Scientist: The target is the plasmid stabilization system protein ParE from Hyphomicrobiales, possibly a single domain of it, and the binder is a nanobody.

Target sequence: MAVTVVYKRAAEAEITDIVEYHEAQRPGVGVAFLDELRRIEAHLQQNPALYHEVMPGIRRAPLRRFPYGVFYLIENGQVVVLACFHLRRAPRPHMELKAR

Starting design: QVQLVESGGGSVQAGGSLRLSCAASGQASSLRYQGWFRQAPGKEREGVAALDWSGGTTYYADSVKGRFTVSLDNAKNTVYLQMNSLKPEDTALYYCAAGRLGVEDVLESGSYAYWGQGTQVTVSA

Folding the sequences together gives this model.
């Protein structure tokens, strides 16, 4: 059975905002962002531990063409995406991410 | 931006059938999940059925299993809810919802970013 990738509500909201922002600037850019996100999902389904931990229990997958990182953990045999943050913005506390 | 428009609501006697349509427009080609929700007067909105566009997997609330069927027309970006053997307790405002990402519970309303305005279904005894 393939590893499932699921998104917390806060992560889904962040990604929706990113997509809508980029589509408003230039049609097609938000779709390109989603294509990279789906590529990361495919990698994680093959190897959930592919990306190294950046905080205890939390790993970060950087997008290649966008300055964002996908923050996730591995729980009960699935990948749980906690956040998608712009990489040049202030870091978020570990406990805030875990509370999600 | 994604817009969802429901249609096909109406009044029907118990035992009858209706088919609801949800047409998606805008940046709809990147949608991954579509859900049908309903809200009866004085009750909370509840998930009825959902569909994963990529795999065709369908999900149903226990109260509608065997009576309701979701289907997808990719060419029209339209999802249908076929409602058979309707009962008075199916009376509600029915909403189409859609999302781009996999979530823990596809029948949970908070899992969806885009929503239609709803179409009324009334089932008389």
């Amino acid at each position: 059975m393939a590893v499932t990738v699921v998104y917390k509500r806060a992560a889904e909201a962040e990604i929706t905002d990113i997509v809508e922002y980029h589509e408003a600037q230039r049609p097609g850019v938000g779709v390109a962002f989603l294509d990279e996100l789906r590529r990361i999902e495919a990698h994680l389904q093959q190897n959930p531990a592919l990306y190294h931990e950046v905080m205890p229990g939390i790993r970060r997958a950087p997008l290649r063409r966008f300055p964002y990182g996908v923050f996730y953990l591995i729980e009960n045999g699935q990948v749980v995406v906690l956040a998608c943050f712009h990489l040049r913005r202030a870091p978020r506390p570990h406990m805030e991410l875990k509370a999600r | 931006q994604v817009q969802l428009v429901e249609s096909g609501g109406g009044s029907v006697q118990a035992g009858g059938s209706l088919r609801l349509s949800c047409a998606a427009s805008g940046q709809a080609s990147s949608l991954r999940y579509q859900g049908w929700f309903r809200q009866a007067p004085g009750k909370e909105r509840e998930g009825v059925a959902a569909l994963d566009w990529s795999g065709g997997t369908t999900y149903y609330a226990d109260s509608v299993k065997g009576r309701f069927t979701v289907s997808l027309d990719n060419a029209k970006n339209t999802v249908y809810l076929q409602m058979n053997s309707l009962k008075p307790e199916d009376t509600a405002l029915y909403y189409c919802a859609a999302g781009r990402l996999g979530v823990e519970d596809v029948l949970e309303s908070g899992s969806y970013a885009y929503w239609g305005q709803g179409t009324q279904v009334t089932v008389s005894a």

How does the design sit?

Colleague: All structures and binding effects here are computed, with no experimental measurement behind them. Numbering runs sequentially along each chain, without an antibody scheme.

The nanobody's CDR3 spans a strand and neighbouring helices of ParE. Its R100 forms a salt bridge with target E20, leans on L34 and hydrogen bonds through its backbone to R38. Binder L101 nestles against target Y7, E12 and I15, and binder G102 pairs backbones with Y7. Binder E104 and E108 form salt bridges with target K8 and R9, respectively, while binder Y114 and Q1 hydrogen bond to target E20. From CDR1, Q27, S30 and R32 reach target E23, R38 and E41, respectively. This design is our first reference, the running best on which each trial builds.

Scientist: What happens with S30I/L101N?

Colleague: The pair is expected to reduce affinity sharply. In the reference, binder S30 has a backbone hydrogen bond to target R38, and L101 lies against target Y7, E12 and I15. The variant has no reliable pose, so its contacts are unknown and neither mutation can be singled out.

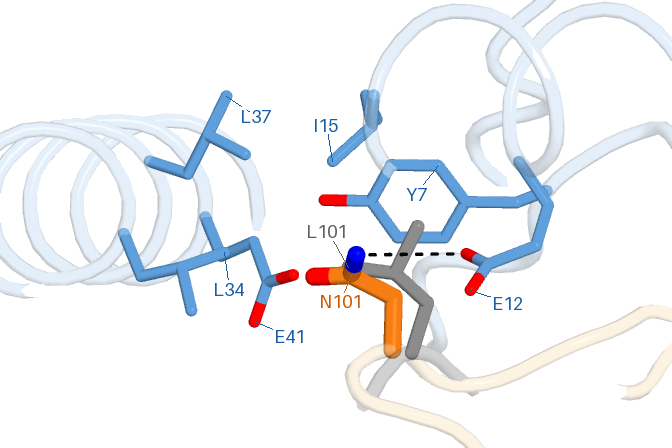
Binder L101N near target Y7, E12 and I15, with the old side chain gray, the new one orange and target residues blue. Each close-up shows one of several predicted models, with close polar atoms joined by dashes; the text goes by what most predictions agree on, which may be fewer bonds.

Scientist: And G102R, in CDR3?

Colleague: A large reduction in affinity is expected. Binder G102 bonds to the main chain of target Y7. Arginine could in principle keep that bond, though it adds bulk and charge. The variant cannot be placed with confidence, which leaves the cause open.

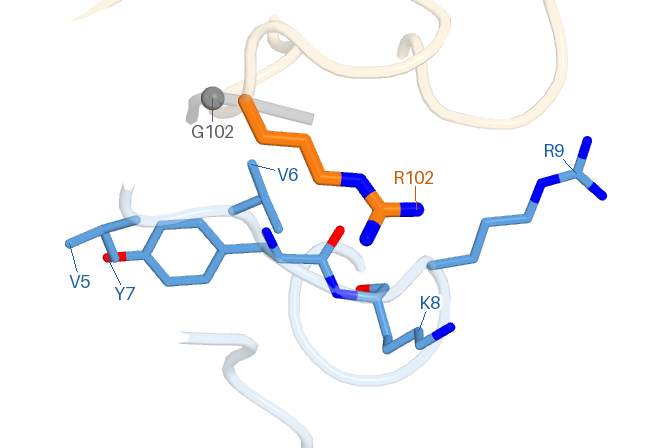
Binder G102R overlaid on the reference pose, beside target V6, Y7, K8 and R9.

Scientist: What about shortening an acid with E108D?

Colleague: Affinity is expected to stay about the same. Binder D108 forms the salt bridge with target R9 just as E108 does, so either length seems to serve. The reference keeps E108.

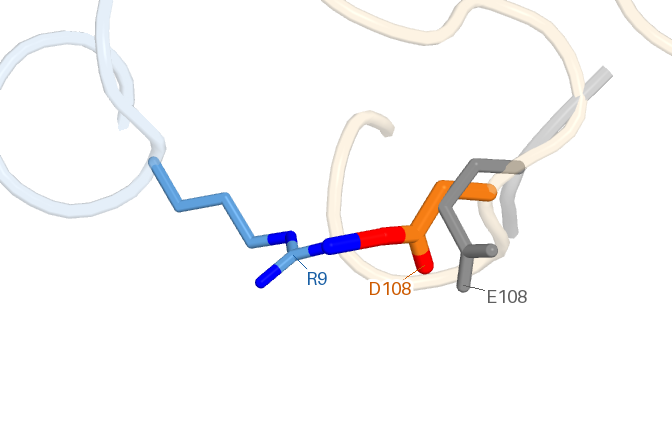
Binder E108D beside target R9.

Scientist: How does Y114R fare?

Colleague: It is expected to reduce affinity. Binder Y114 both rests against target E20 and hydrogen bonds to it. Arginine might pair with that acid, but no dependable pose emerges. The aromatic ring may offer a fit that a flexible cation cannot.

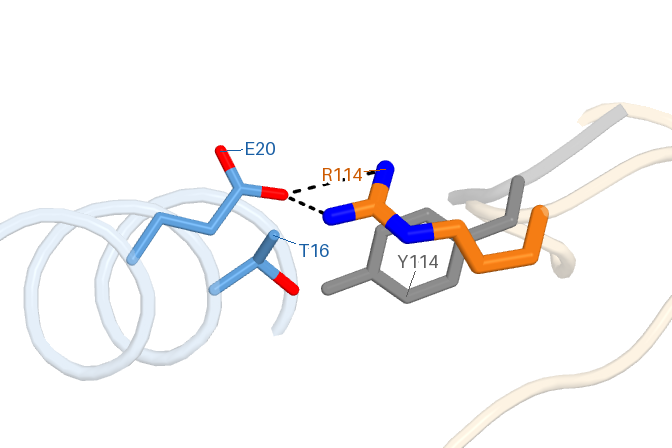
Binder Y114R with target T16 and E20.

Scientist: Suppose arginine goes in with L101R instead.

Colleague: That is expected to reduce affinity greatly. The leucine's contacts with target Y7, E12 and I15 give way to an uncertain placement. Perhaps a long, charged side chain is hard to accommodate there, despite the nearby acid.

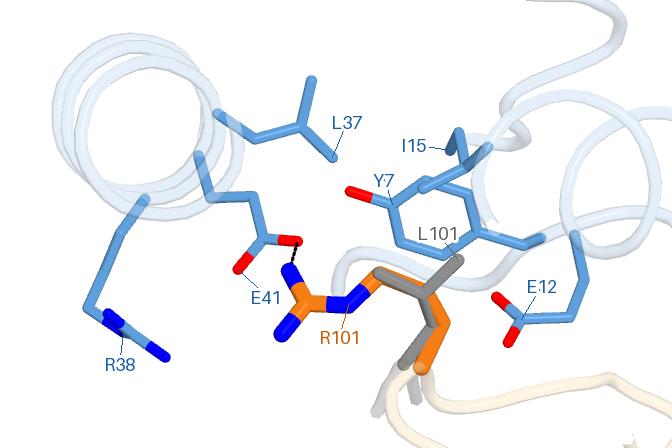
Binder L101R among target Y7, E12, I15, R38 and E41.

Scientist: What does E104L/S111I do?

Colleague: We expect reduced affinity. Binder E104 lies against target V6 and forms a salt bridge with K8, while binder S111 only grazes target E12. Leucine cannot supply that charge pair, a plausible cost, but the pose is unresolved and both mutations may contribute.

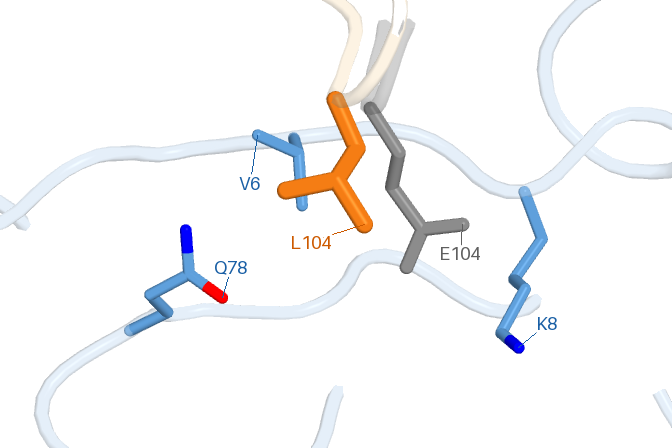
Binder E104L near target V6, K8 and Q78.

Scientist: And the glycine pair, S30G/L101G?

Colleague: Affinity is expected to fall steeply, and the model finds no convincing pose. Glycine could retain binder S30's backbone bond to target R38, but leaves nothing to replace L101 against target Y7, E12 and I15. Extra flexibility in both loops may also hurt.

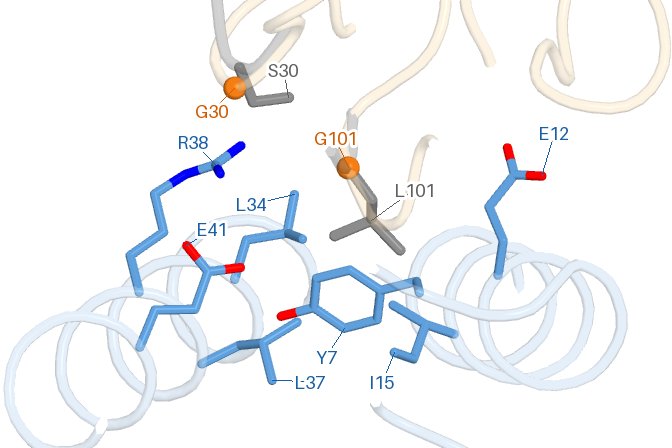
Binder S30G/L101G overlaid on the reference pose, with target Y7, E12, I15, L34 and R38.

Scientist: Where does L101P/Y114F come out?

Colleague: Far below the reference in expected affinity. Proline replaces the leucine facing target Y7, E12 and I15 and constrains the loop, while phenylalanine lacks tyrosine's hydroxyl for bonding to target E20. Either could matter, and there is no trustworthy pose to consult.

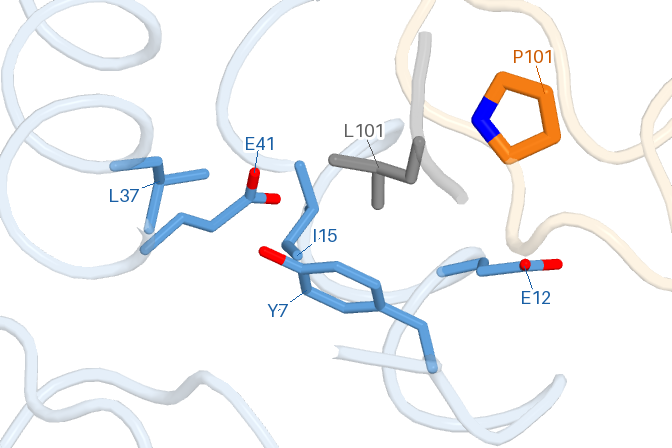
Binder L101P near target Y7, E12 and I15.

Scientist: Next is R32Y/S111D.

Colleague: Together they are expected to reduce affinity markedly. Binder R32 sits near the like charge of target R38 but forms a salt bridge with E41, and tyrosine gives up both. Aspartate at binder 111 could bring an acid close to target E12. With the pose uncertain, these remain possible explanations.

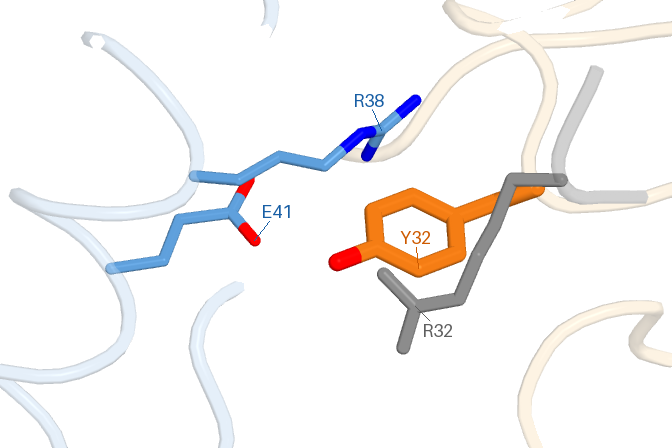
Binder R32Y overlaid on the reference pose, beside target R38 and E41.

Scientist: What of L101M/G110L?

Colleague: Reduced affinity is expected here. Methionine keeps a hydrophobic side chain where binder L101 meets target Y7, E12 and I15, and leucine adds bulk where binder G110 just brushes target R9. No firm pose results, so the contacts do not explain the loss.

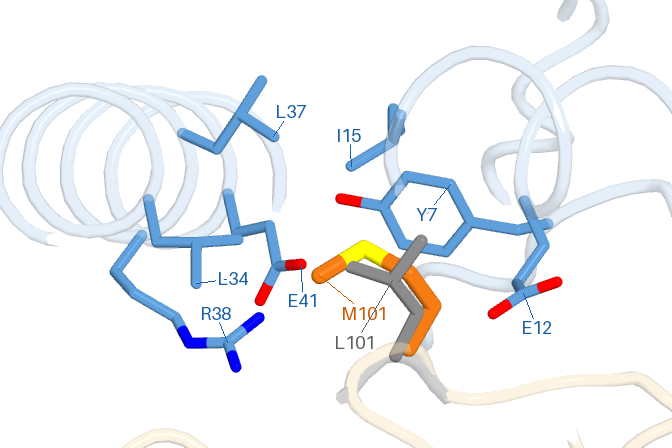
Binder L101M among target Y7, E12, I15 and L34.

Scientist: And R100P/G110D?

Colleague: This pair is expected to reduce affinity. Proline removes binder R100's salt bridge to target E20, and might distort the backbone that bonds to R38. Aspartate at binder 110 could complement target R9, but the unsettled pose prevents judging either mutation.

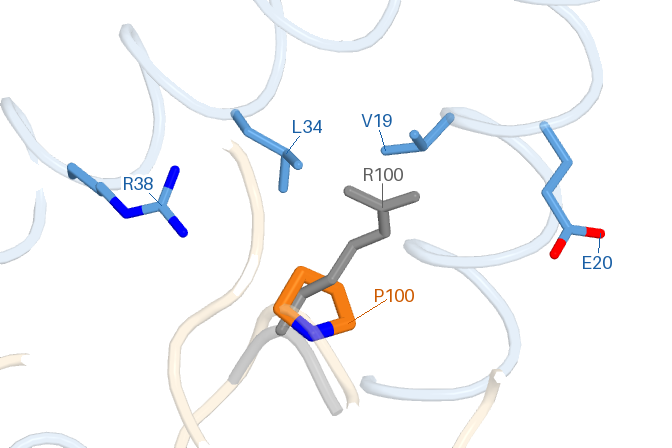
Binder R100P with target V19, E20, L34 and R38.

Scientist: How about R100L/E108D?

Colleague: It is expected to enhance affinity greatly, and becomes the reference. Binder L100 gives up the salt bridge to target E20 and the contact with L34, settling against T16 and V19 while keeping the backbone bond to R38. Binder D108 still pairs with target R9. Elsewhere, binder V103 now contacts target E12, and binder R32 no longer crowds target R38.

Since E108D alone made little difference, R100L probably drives the gain. Leucine suits the nonpolar surfaces of threonine and valine, and it removes a positive charge from the vicinity of target R38.

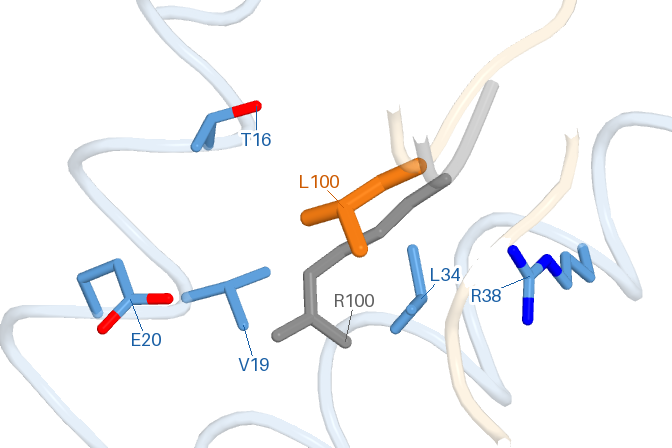
Binder R100L among target T16, V19, E20, L34 and R38.

Scientist: On that reference, what does L101G do by itself?

Colleague: It is expected to reduce affinity severely. The side chain meeting target Y7, E12 and I15 disappears, and the binder has no well-defined placement. This suggests that position 101 needs a side chain, for contact or for holding the loop's shape.

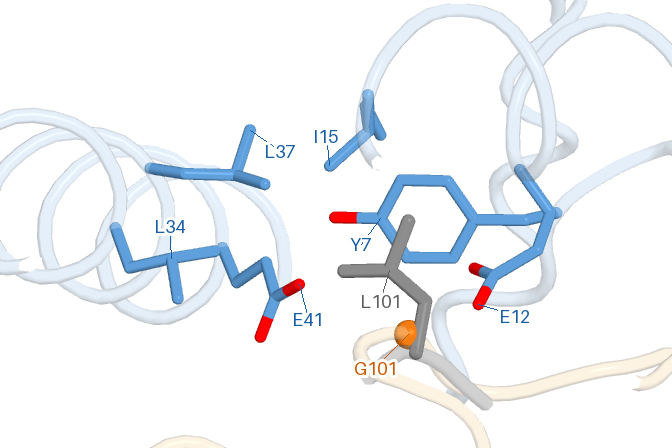
Binder L101G near target Y7, E12 and I15.

Scientist: What follows from V103I/E104I?

Colleague: An expected reduction in affinity. Binder I103 touches target E12 as valine did. Binder I104 keeps contact with target V6 and K8 and adds Y7, but loses the salt bridge to K8. Binder L100 also reaches target L34. The extra packing apparently fails to repay the lost charge pair, though V103I may share the cost.

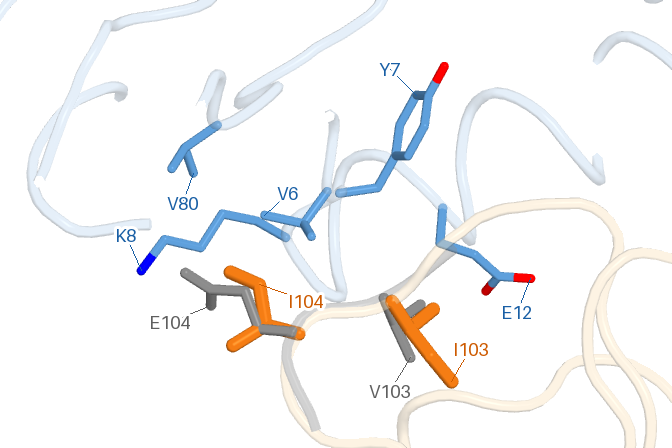
Binder V103I/E104I with target V6, Y7, K8 and E12.

Scientist: And L101N alone?

Colleague: This mutation is expected to enhance affinity, and it is carried forward. Binder N101 lets go of target I15 but stays against Y7 and E12, adding side-chain and backbone hydrogen bonds to E12 and a hydrogen bond to R38. A compact amide can both donate and accept, which seems to suit these charged neighbours.

Binder E104 also gains a main-chain bond with target Y7. Binder R32 moves back against the like-charged target R38, and binder Q1 loses its bond to target E20. L101N fared badly alongside S30I in the starting design, so its value appears to depend on the surrounding sequence.

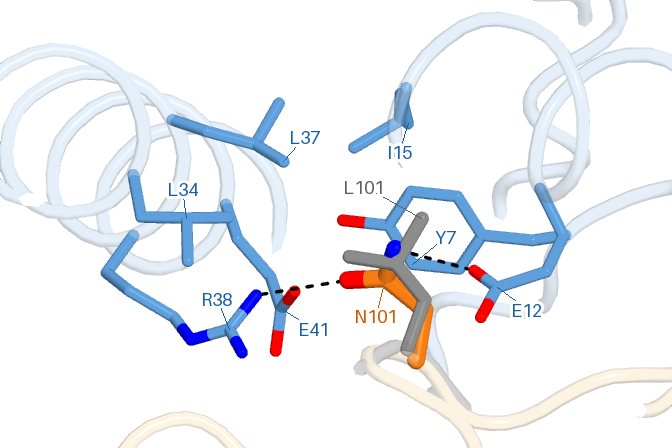
Binder L101N among target Y7, E12, I15 and R38.

Scientist: What is the outcome for E104F/S111P?

Colleague: Affinity is expected to drop substantially. Binder F104 touches target V6, K8 and V80, but both the salt bridge to K8 and the main-chain bond to Y7 are gone. Binder P111 presses on target R9, where serine only skimmed R9 and E12, and binder Y114 loses contact with target T16. Trading polar bonds for packing looks costly, although proline may also disturb the loop.

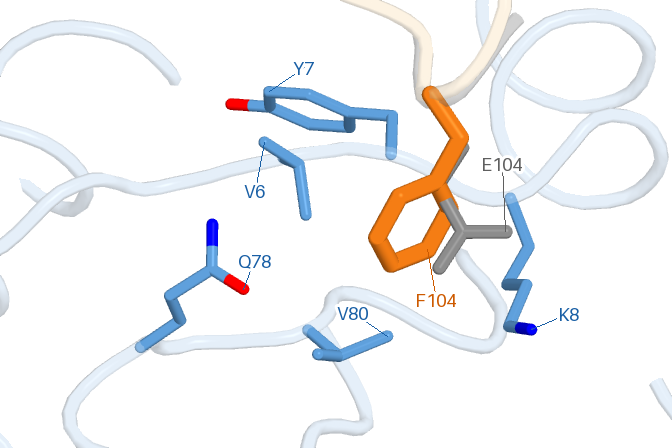
Binder E104F near target V6, Y7, K8 and V80.

Scientist: How does G102S/V103D compare?

Colleague: It is expected to reduce affinity considerably, with no credible pose. In the reference, binder G102 bonds to the backbone of target Y7 and binder V103 rests on target E12. Aspartate beside that glutamate could be repelled, but the serine's share is unknown.

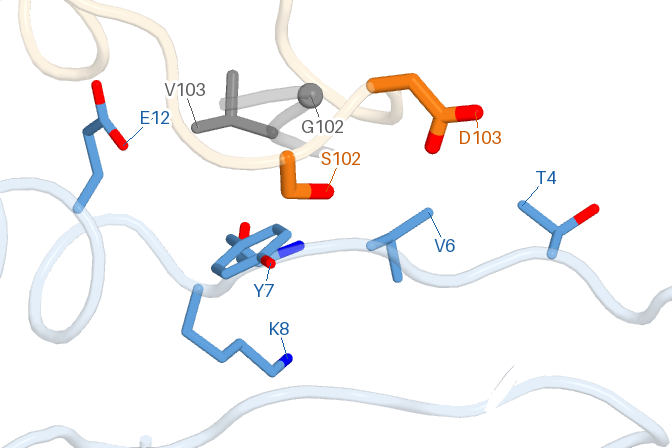
Binder G102S/V103D overlaid on the reference pose, with target V6, Y7, K8 and E12.

Scientist: And S30I/G102R?

Colleague: The combination is expected to enhance affinity and becomes the reference. Binder I30 keeps the backbone bond to target R38 and adds a hydrophobic contact with L34. Binder R102 preserves the main-chain pairing with target Y7, with no evident side-chain partner, while binder N101 loses its bond to target R38.

The isoleucine contact is a plausible source of the gain, but neither mutation is isolated here. Both appeared in poorly performing variants of the starting design, which again points to context.

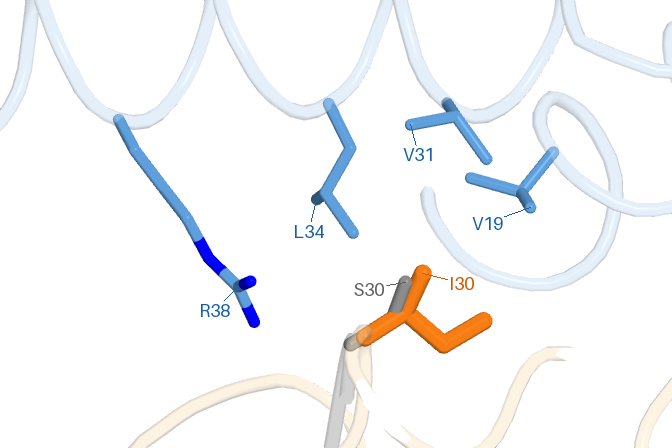
Binder S30I with target V19, V31, L34 and R38.

Scientist: Which design is best overall?

Colleague: This last one, carrying S30I/R100L/L101N/G102R/E108D. Its interface is predicted with confidence, and its expected affinity is far above the start's.

Final design: QVQLVESGGGSVQAGGSLRLSCAASGQASILRYQGWFRQAPGKEREGVAALDWSGGTTYYADSVKGRFTVSLDNAKNTVYLQMNSLKPEDTALYYCAAGLNRVEDVLDSGSYAYWGQGTQVTVSA

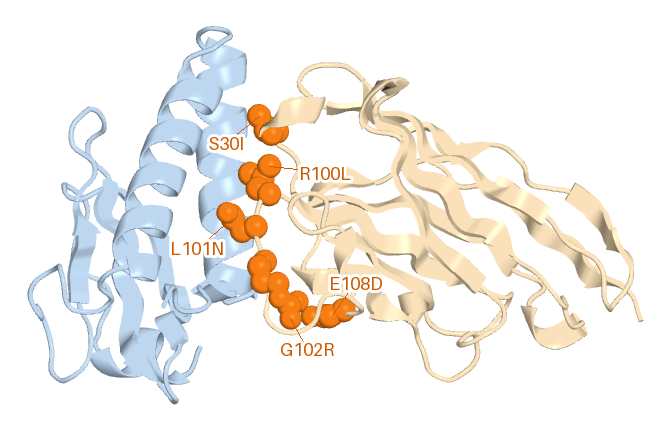
The whole final complex, with ParE pale blue, the nanobody pale orange and side chains that differ from the start as orange spheres.

Scientist: So what does this target want from a binder?

Colleague: The predictions favor a CDR3 that pairs with the backbone of target Y7 through binder positions 102 and 104. They favor leucine at binder 100 against target T16 and V19 and, with that in place, asparagine at binder 101 bonding to target E12. Isoleucine at binder 30 covers target L34, in a design that also has arginine at 102.

Around that core, they favor keeping binder E104 for target K8, either acid at binder 108 for target R9, binder R32 for target E41 and binder Y114 for target E20. They disfavor glycine or arginine at binder 101 and arginine at 114. Variants with a hydrophobic residue at binder 104, prolines in CDR3 or aspartates near target E12 also fare poorly, though always as paired mutations. A mutation that fails in one background can still belong in a better design once its neighbours change.